Target, an ABM domain-containing protein from Actinomycetes: MILIVLKAQIRPEKRTEWLAGIDRYTQQVRSEPGNISFDYYQNAGDENEFVLVEVFADSAAGDAHVATQHAQEFFPFMATVVAEKPRINYQNLDGDAWSEMAEVTPVD

Starting nanobody, numbered sequentially along the chain: QVQLVESGGGLVQAGGSLTLSCVASGRTLGSYVIGWFRQAPGKEREFVAAISLMIGRTNYADSVKGRFTISRDDAKNTVYLQMNSLKPEETAVYYCAAKLGLSLEGFSEDYFYWGQGTQVTVSS

Predicted complex (target, then binder):
């Protein structure tokens, strides 16, 4: 299982353009056979910081994702909207994606 | 659409050092994994090192860990292989190769673009 966490600082004047682009890209990535999930989040403490959490089935799926036309088009688009080089954490993990947190049960 | 040109090969004495360069032309390599492979006479091509230009991570063959360092200069579209403490058995033609992706596995069949190679000769 491939886990990718990406942090991007978005130029304030480009945030609307970024949101439209990342929303479209999210739908394209979720259509990939090897994508398990793809989600983006805005930092509550910095409206211009975004975090992407991406999960792919295996390293072949991650490589295929990078090779897609929509990924190859998205990377140059990112360059037009980020304030600095994004930071990325790539992990090849042996386990299942998510476990339930036993310490927390919602109250009625 | 990607062309790779190796340079920096030559003759060096055992225990010596050599830096190889892999210069890319045509396109920016930001989505590529760049690998170094080598082939000694009469032997199969073997993996040496790789770097993911997207995530900045590296992988090394066990035989070169601690002696070889792969690095990059994005402004020059160049990947370097610093080879220290060279051994005579490391005499080979060294190849630079590229593939799209993130994985650092050293399978030569996954690489689509190859340079012409540069000769490294380590004398005893």
């Amino acid at each position: 299982m491939i886990l990718i966490v990406l942090k991007a600082q978005i130029r304030p004047e480009k945030r609307t353009e970024w949101l439209a682009g990342i929303d479209r890209y999210t739908q394209q990535v979720r259509s990939e056979p090897g994508n398990i999930s793809f989600d983006y989040y805005q930092n509550a403490g910095d409206e211009n910081e975004f975090v992407l959490v991406e999960v792919f089935a295996d390293s072949a799926a991650g490589d295929a994702h990078v090779a897609t036309q929509h990924a190859q088009e998205f990377f140059p688009f990112m360059a037009t909207v980020v304030a600095e080089k994004p930071r990325i954490n790539y992990q090849n993990l042996d386990g299942d994606a998510w476990s339930e947190m036993a310490e927390v049960t919602p109250v009625d | 659409q990607v062309q790779l040109v190796e340079s920096g090969g030559g003759l060096v004495q055992a225990g010596g050092s050599l830096t190889l360069s892999c210069v890319a032309s045509g396109r920016t390599l930001g989505s590529y994994v760049i690998g170094w492979f080598r082939q000694a006479p009469g032997k199969e091509r073997e993996f040496v090192a790789a770097i993911s230009l997207m995530i900045g991570r590296t992988n090394y063959a066990d035989s070169v860990k601690g002696r070889f360092t792969i690095s990059r200069d994005d402004a020059k579209n160049t990947v370097y292989l610093q080879m220290n403490s060279l051994k005579p058995e490391e005499t080979a033609v060294y190849y630079c190769a590229a593939k799209l992706g993130l994985s650092l596995e050293g399978f030569s069949e996954d690489y689509f673009y190859w340079g012409q190679g540069t000769q490294v000769t380590v004398s005893s």

All structures and binding effects here are model predictions, and experiments might show something different.

## Mutant 1: M54F and G101T

The binder's M54, in CDR2, packed against the target's V66 and F75, while G101 in CDR3 only grazed target residues D63 and V66. With M54F and G101T, predicted affinity fell sharply. No reliable pose emerged, perhaps because a rigid ring or a branched side chain crowded the target's helices.

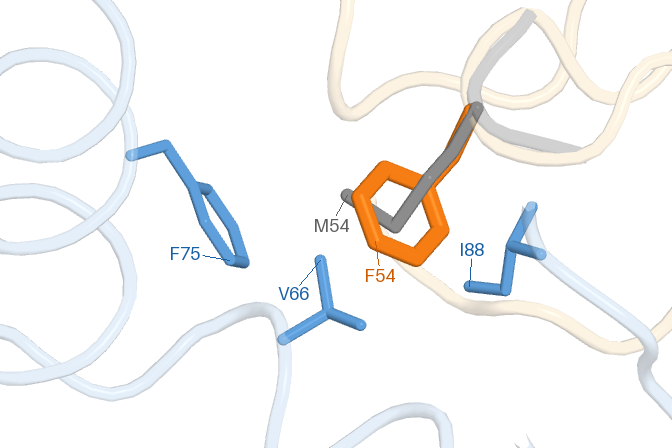
M54F laid onto the parent's pose near target V66, F75 and I88, with the old side chain gray, the new one orange and target residues blue. These views use one predicted model apiece and draw its polar contacts as dashes; a bond that most other predictions lack is treated as absent in the text.

## Mutant 2: S31N and I55E

S31N altered a CDR1 hydrogen-bond partner of the target's Q72, and I55E replaced a CDR2 side chain resting on target I88 and Y90. The predicted loss was large, and the complex could not be modelled with confidence. A carboxylate would probably suit that hydrophobic strand surface poorly, although S31N may have contributed.

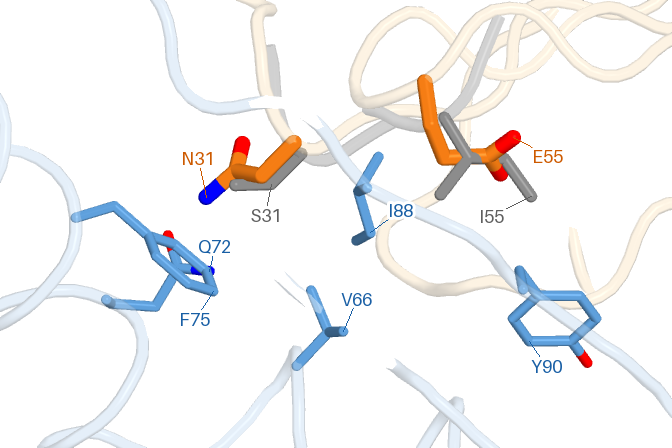
S31N and I55E with target V66, Q72, F75, I88 and Y90.

## Mutant 3: M54V and S103Y

M54V shortened the side chain lying on target V66 and F75. S103Y replaced a CDR3 serine that hydrogen-bonded to target D63 through both backbone and hydroxyl. This mutant was predicted to bind much more weakly and had no dependable pose. Valine may have lacked methionine's reach, and tyrosine could hardly put its hydroxyl where serine's had been.

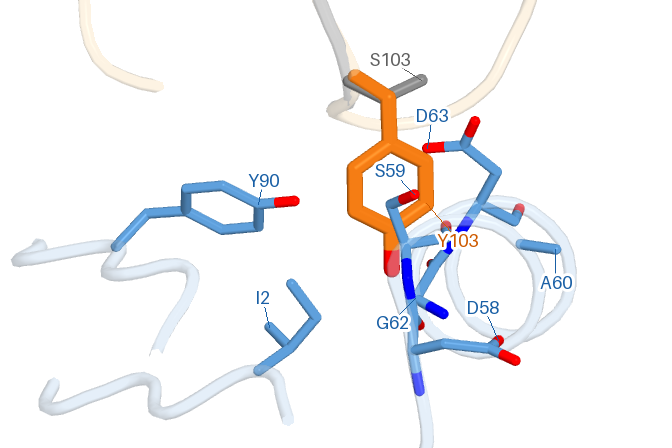
S103Y laid onto the parent's pose near target S59, G62 and D63.

## Mutant 4: L102Y and S103I

The binder's L102 packed on target V66 and Y90 and, like S103, made a backbone hydrogen bond to D63. Predicted binding was greatly reduced by L102Y with S103I. The pose was uncertain, but isoleucine has no hydroxyl to offer the aspartate, and tyrosine may have been too large for leucine's place.

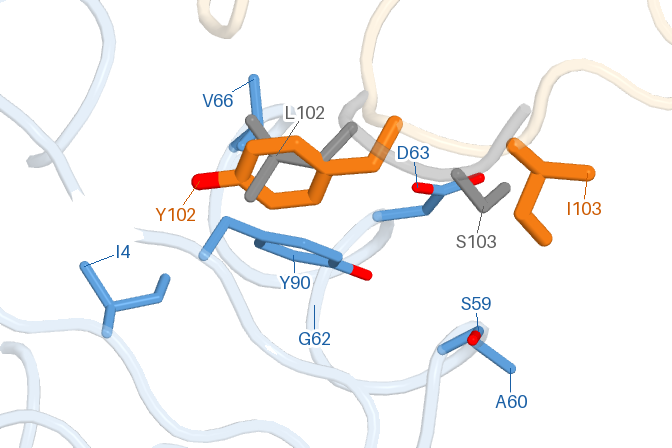
L102Y and S103I with target G62, D63, V66 and Y90.

## Mutant 5: T28N and L102I

T28N changed a CDR1 residue with no steady target contact, and L102I reshaped the side chain on target V66 and Y90. Predicted binding improved, and this mutant became the parent sequence. N28 hydrogen-bonded to both the backbone and side chain of target Q72, while I102 kept leucine's contacts. The amide, able to donate and accept hydrogen bonds, was a plausible source of the gain, though neither mutation was tried alone.

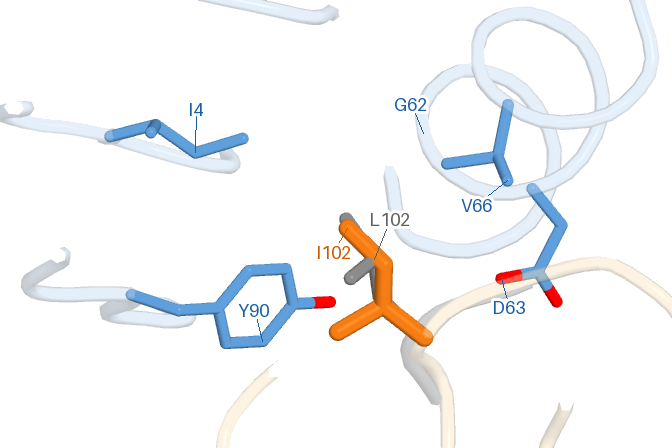
L102I with target I4, D63, V66 and Y90.

## Mutant 6: I55R and I102L

I55R put a positive charge where isoleucine packed on target I88 and Y90, and I102L restored the original leucine against V66 and Y90. Predicted affinity dropped steeply, leaving no trustworthy pose. Since leucine had been tolerated at the start, arginine was the likelier cause, suggesting that this patch disfavored charge of either sign.

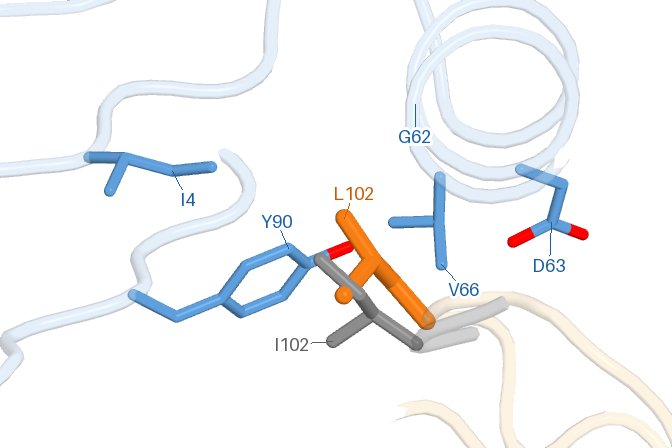
I102L with target I4, D63, V66 and Y90.

## Mutant 7: F107Y and Y111D

F107Y and Y111D changed two CDR3 residues that had no steady contact with the target. The result was a predicted gain, and both were carried into the parent sequence. Neither new residue made steady contact either, although the binder's N28 now packed on target P76. The contacts did not explain how these mutations helped.

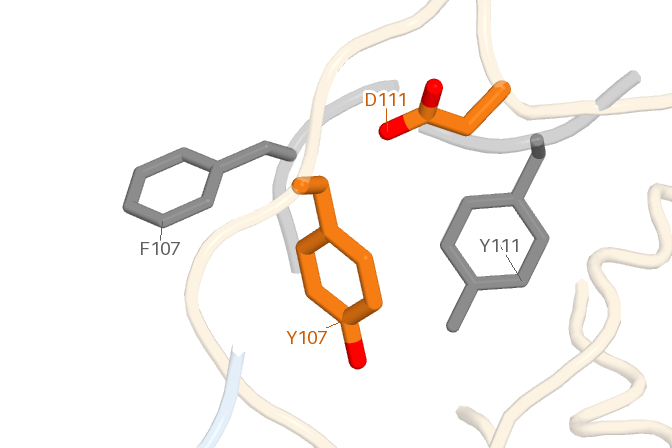
F107Y and Y111D, with no target residue close enough to draw.

## Mutant 8: G101E and S103G

G101E added an acid where glycine skimmed target D63 and V66, and S103G removed the hydroxyl bonded to D63. The pair was expected to reduce affinity severely. No convincing pose was found. Repulsion between glutamate and the target's aspartate, or loss of the serine's bond, could each have been responsible.

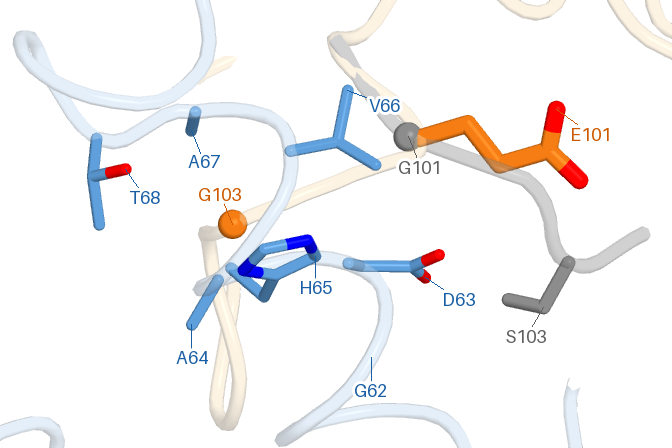
S103G and G101E laid onto the parent's pose near target G62, D63 and V66.

## Mutant 9: G106F and F112L

Neither G106 nor F112, both in CDR3, touched the target steadily. With G106F and F112L, the nanobody was predicted to bind more tightly, and this became the parent sequence. The new side chains also lacked steady contacts, but the binder's Y107 now hydrogen-bonded to the backbone of target S59 and A60 and packed on A60. The mutations may have reshaped the loop so that the tyrosine reached this helix.

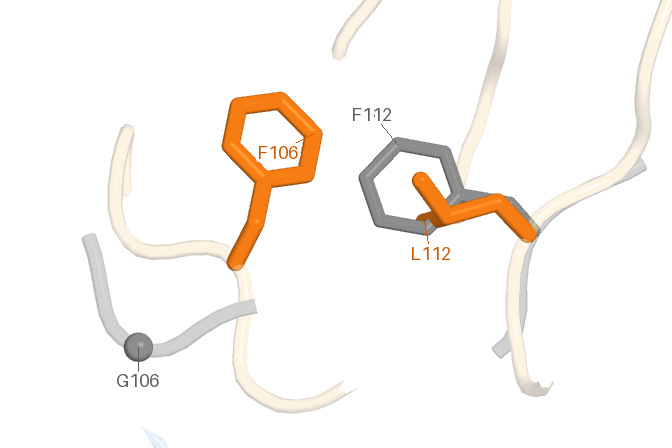
G106F and F112L, with no target residue near enough to show.

## Mutant 10: G101S and Y107F

G101S added a small side chain beside target D63 and V66. Y107F removed the hydroxyl from a tyrosine that, in the parent sequence, packed on target S59 and A60 and hydrogen-bonded to their backbone and to D63. Predicted binding was reduced. S101 packed on D63 and hydrogen-bonded to it, but F107 merely brushed that residue, and the binder's M54 lost a contact it had acquired with target I88. The serine's bond apparently could not make up for these losses.

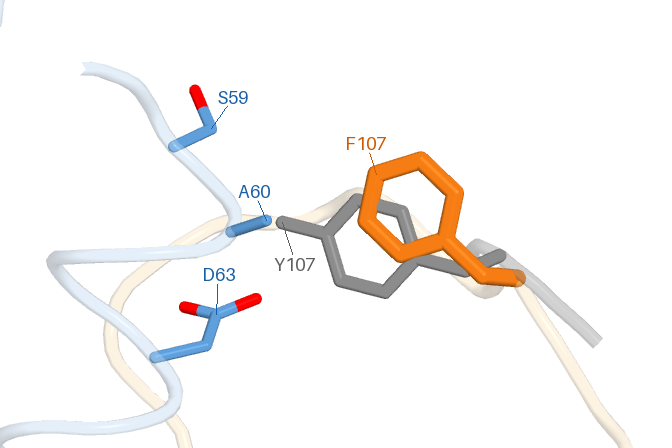
Y107F with target S59, A60 and D63.

## Mutant 11: N28Y and R57F

N28Y replaced the amide that engaged target Q72 and P76, and R57F replaced a CDR2 arginine hydrogen-bonded to the backbone of target Y90. Predicted affinity fell. Y28 made no steady contact and F57 hardly reached Y90, so the rings seemed poor substitutes for the polar links at both sites.

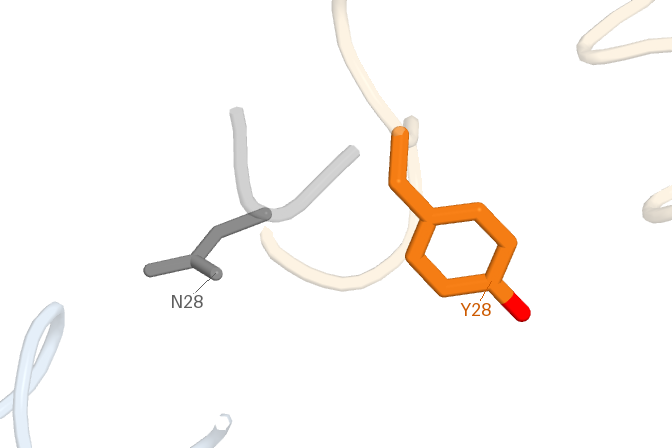
N28Y, with the old binder laid onto the new pose and no target residue close enough to draw.

## Mutant 12: N28F and Y107F

N28F and Y107F removed the binder groups that hydrogen-bonded to target Q72 and to S59, A60 and D63, respectively. The mutant was predicted to bind more weakly. F28 still packed on P76 and F107 on S59 and A60, and the binder's E105 gained a hydrogen bond to S59. Packing alone evidently did not replace the missing bonds.

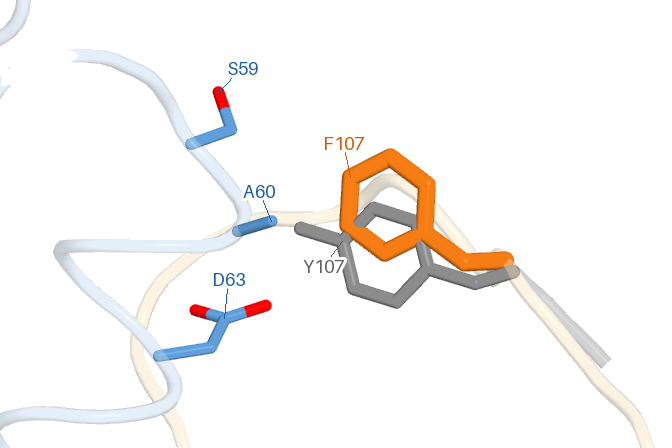
Y107F beside target S59, A60 and D63.

## Mutant 13: G101F and I102L

G101F placed a ring where glycine lightly touched target D63 and V66, and I102L returned leucine to the site on V66 and Y90. A large predicted loss followed, with no reliable pose. Given the earlier tolerance of leucine, phenylalanine probably found too little room against the helix.

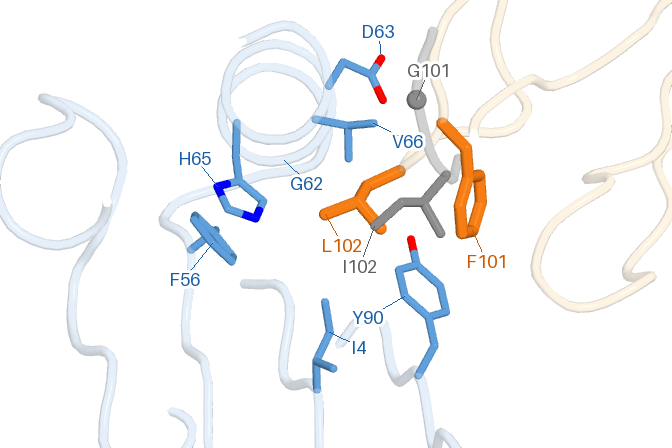
I102L and G101F with target G62, D63, V66 and Y90.

## Mutant 14: G101T and Y107F

G101T introduced a branched side chain next to target D63 and V66, while Y107F removed the hydroxyl serving S59, A60 and D63. Predicted binding was strongly reduced. T101 hydrogen-bonded to D63, but F107 had no steady contact and the binder's K99 lost its salt bridge to D63. This mutant differed from mutant 10 only by threonine's extra methyl group and fared worse, suggesting very little space at 101.

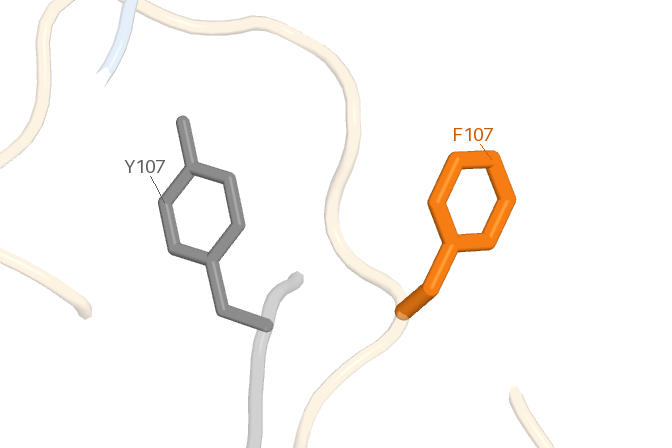
Y107F, with the old binder laid onto the new pose and no target residue within drawing range.

## Mutant 15: R27N and G101F

R27N changed a CDR1 residue in slight contact with target Q72 and P76, and G101F enlarged the glycine beside D63 and V66. Predicted affinity plunged, and the pose was unresolved. Crowding at 101 again offered an explanation, although the effect of R27N could not be separated.

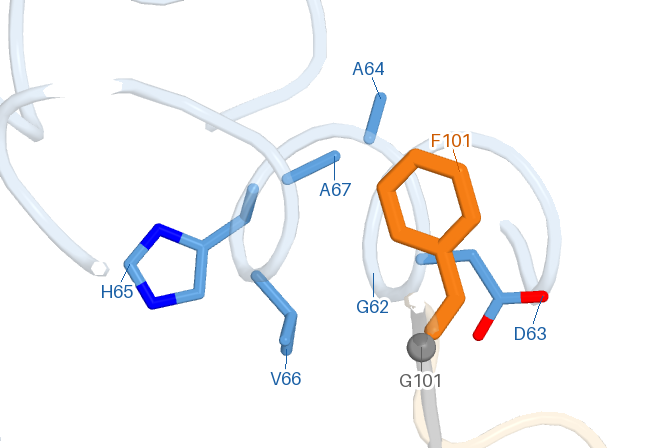
G101F laid onto the parent's pose near target D63, V66 and A67.

## Mutant 16: M54P and I55L

The binder's M54 spanned target V66, F75 and I88, and I55 lay on I88 and Y90. Together, M54P and I55L were expected to reduce affinity. L55 kept both contacts, whereas P54 only grazed I88, and the binder's N28 slipped off target P76. Losing methionine's long, flexible side chain was the likelier cause.

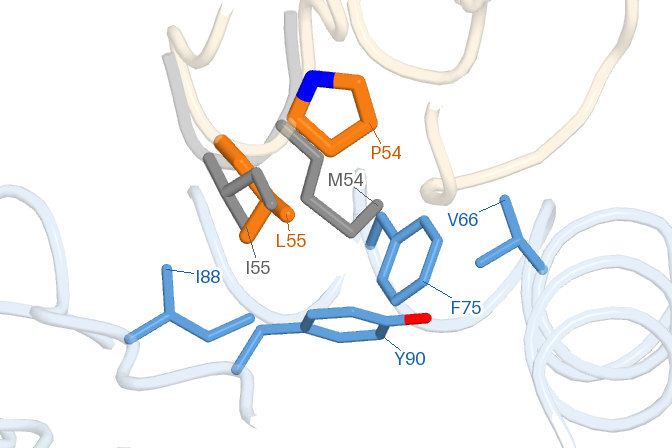
I55L and M54P with target V66, F75, I88 and Y90.

## Mutant 17: L100Y and Y107R

L100Y enlarged a CDR3 residue packed on target A67, and Y107R replaced the tyrosine engaging S59, A60 and D63. Predicted binding was essentially unchanged, and the parent sequence was retained. Y100 packed on A67 and Q72, while R107 hydrogen-bonded to S59, packed on A60 and formed a salt bridge with D63. Arginine seemed able to fill tyrosine's polar role, though the two mutations might have offset each other.

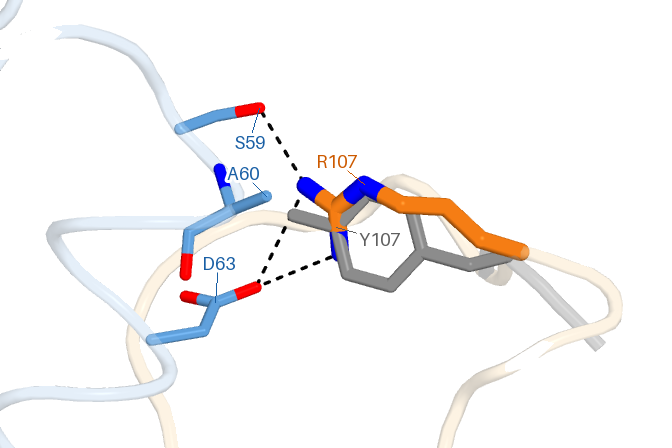
Y107R with target S59, A60 and D63.

## Mutant 18: N28T and Y107F

N28T restored threonine at the site touching target Q72 and P76, and Y107F removed the hydroxyl bonded to S59, A60 and D63. The outcome was a predicted loss. T28 made no steady contact, F107 kept only its packing on S59 and A60, and the binder's M54 left target I88. A new bond from binder E105 to S59 apparently did not compensate.

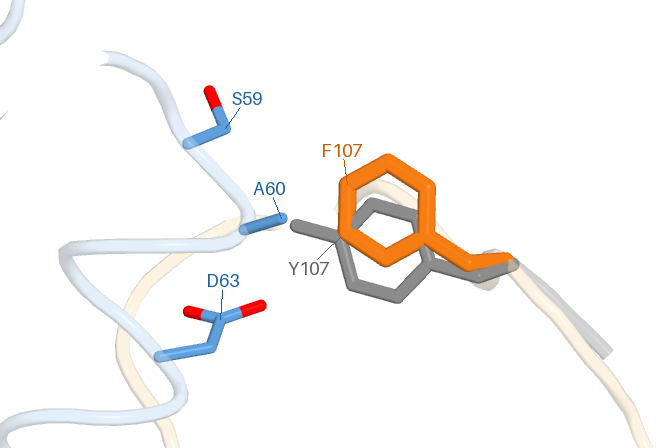
Y107F next to target S59, A60 and D63.

## The final design and the target's preferences

Mutant 9 was the best overall, carrying T28N, L102I, G106F, F107Y, Y111D and F112L. It had a confidently modelled interface and was predicted to bind far more tightly than the starting nanobody.

Final sequence: QVQLVESGGGLVQAGGSLTLSCVASGRNLGSYVIGWFRQAPGKEREFVAAISLMIGRTNYADSVKGRFTISRDDAKNTVYLQMNSLKPEETAVYYCAAKLGISLEFYSEDDLYWGQGTQVTVSS

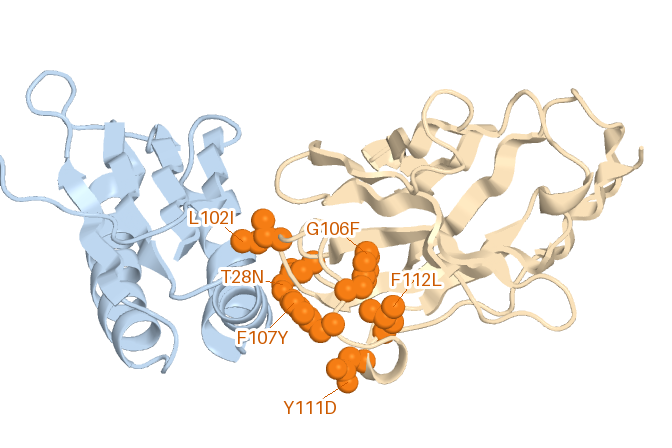
The final complex, with the target pale blue, the binder pale orange and the side chains that differ from the start as orange spheres.

The predictions favored surrounding the target's D63 with polar partners: the K99 salt bridge, the backbone of I102, the backbone and hydroxyl of S103, and Y107, which also held S59 and A60. Arginine appeared a workable alternative at 107. The binder's N28 and S31 supplied hydrogen bonds to target Q72, and R57 to the backbone of Y90.

The hydrophobic surface of target V66, F75, I88 and Y90 was best matched by flexible methionine at binder position 54 and aliphatic side chains at 55 and 102, with L100 covering A67. F106, D111 and L112 arrived with predicted gains despite lacking steady contacts, possibly by shaping CDR3.

Because mutations came in pairs, individual effects remained inferences. On that footing, the predictions argued against charge at 55, aromatic rings at 28, phenylalanine at 107, and replacing M54, S103 or the glycine at 101.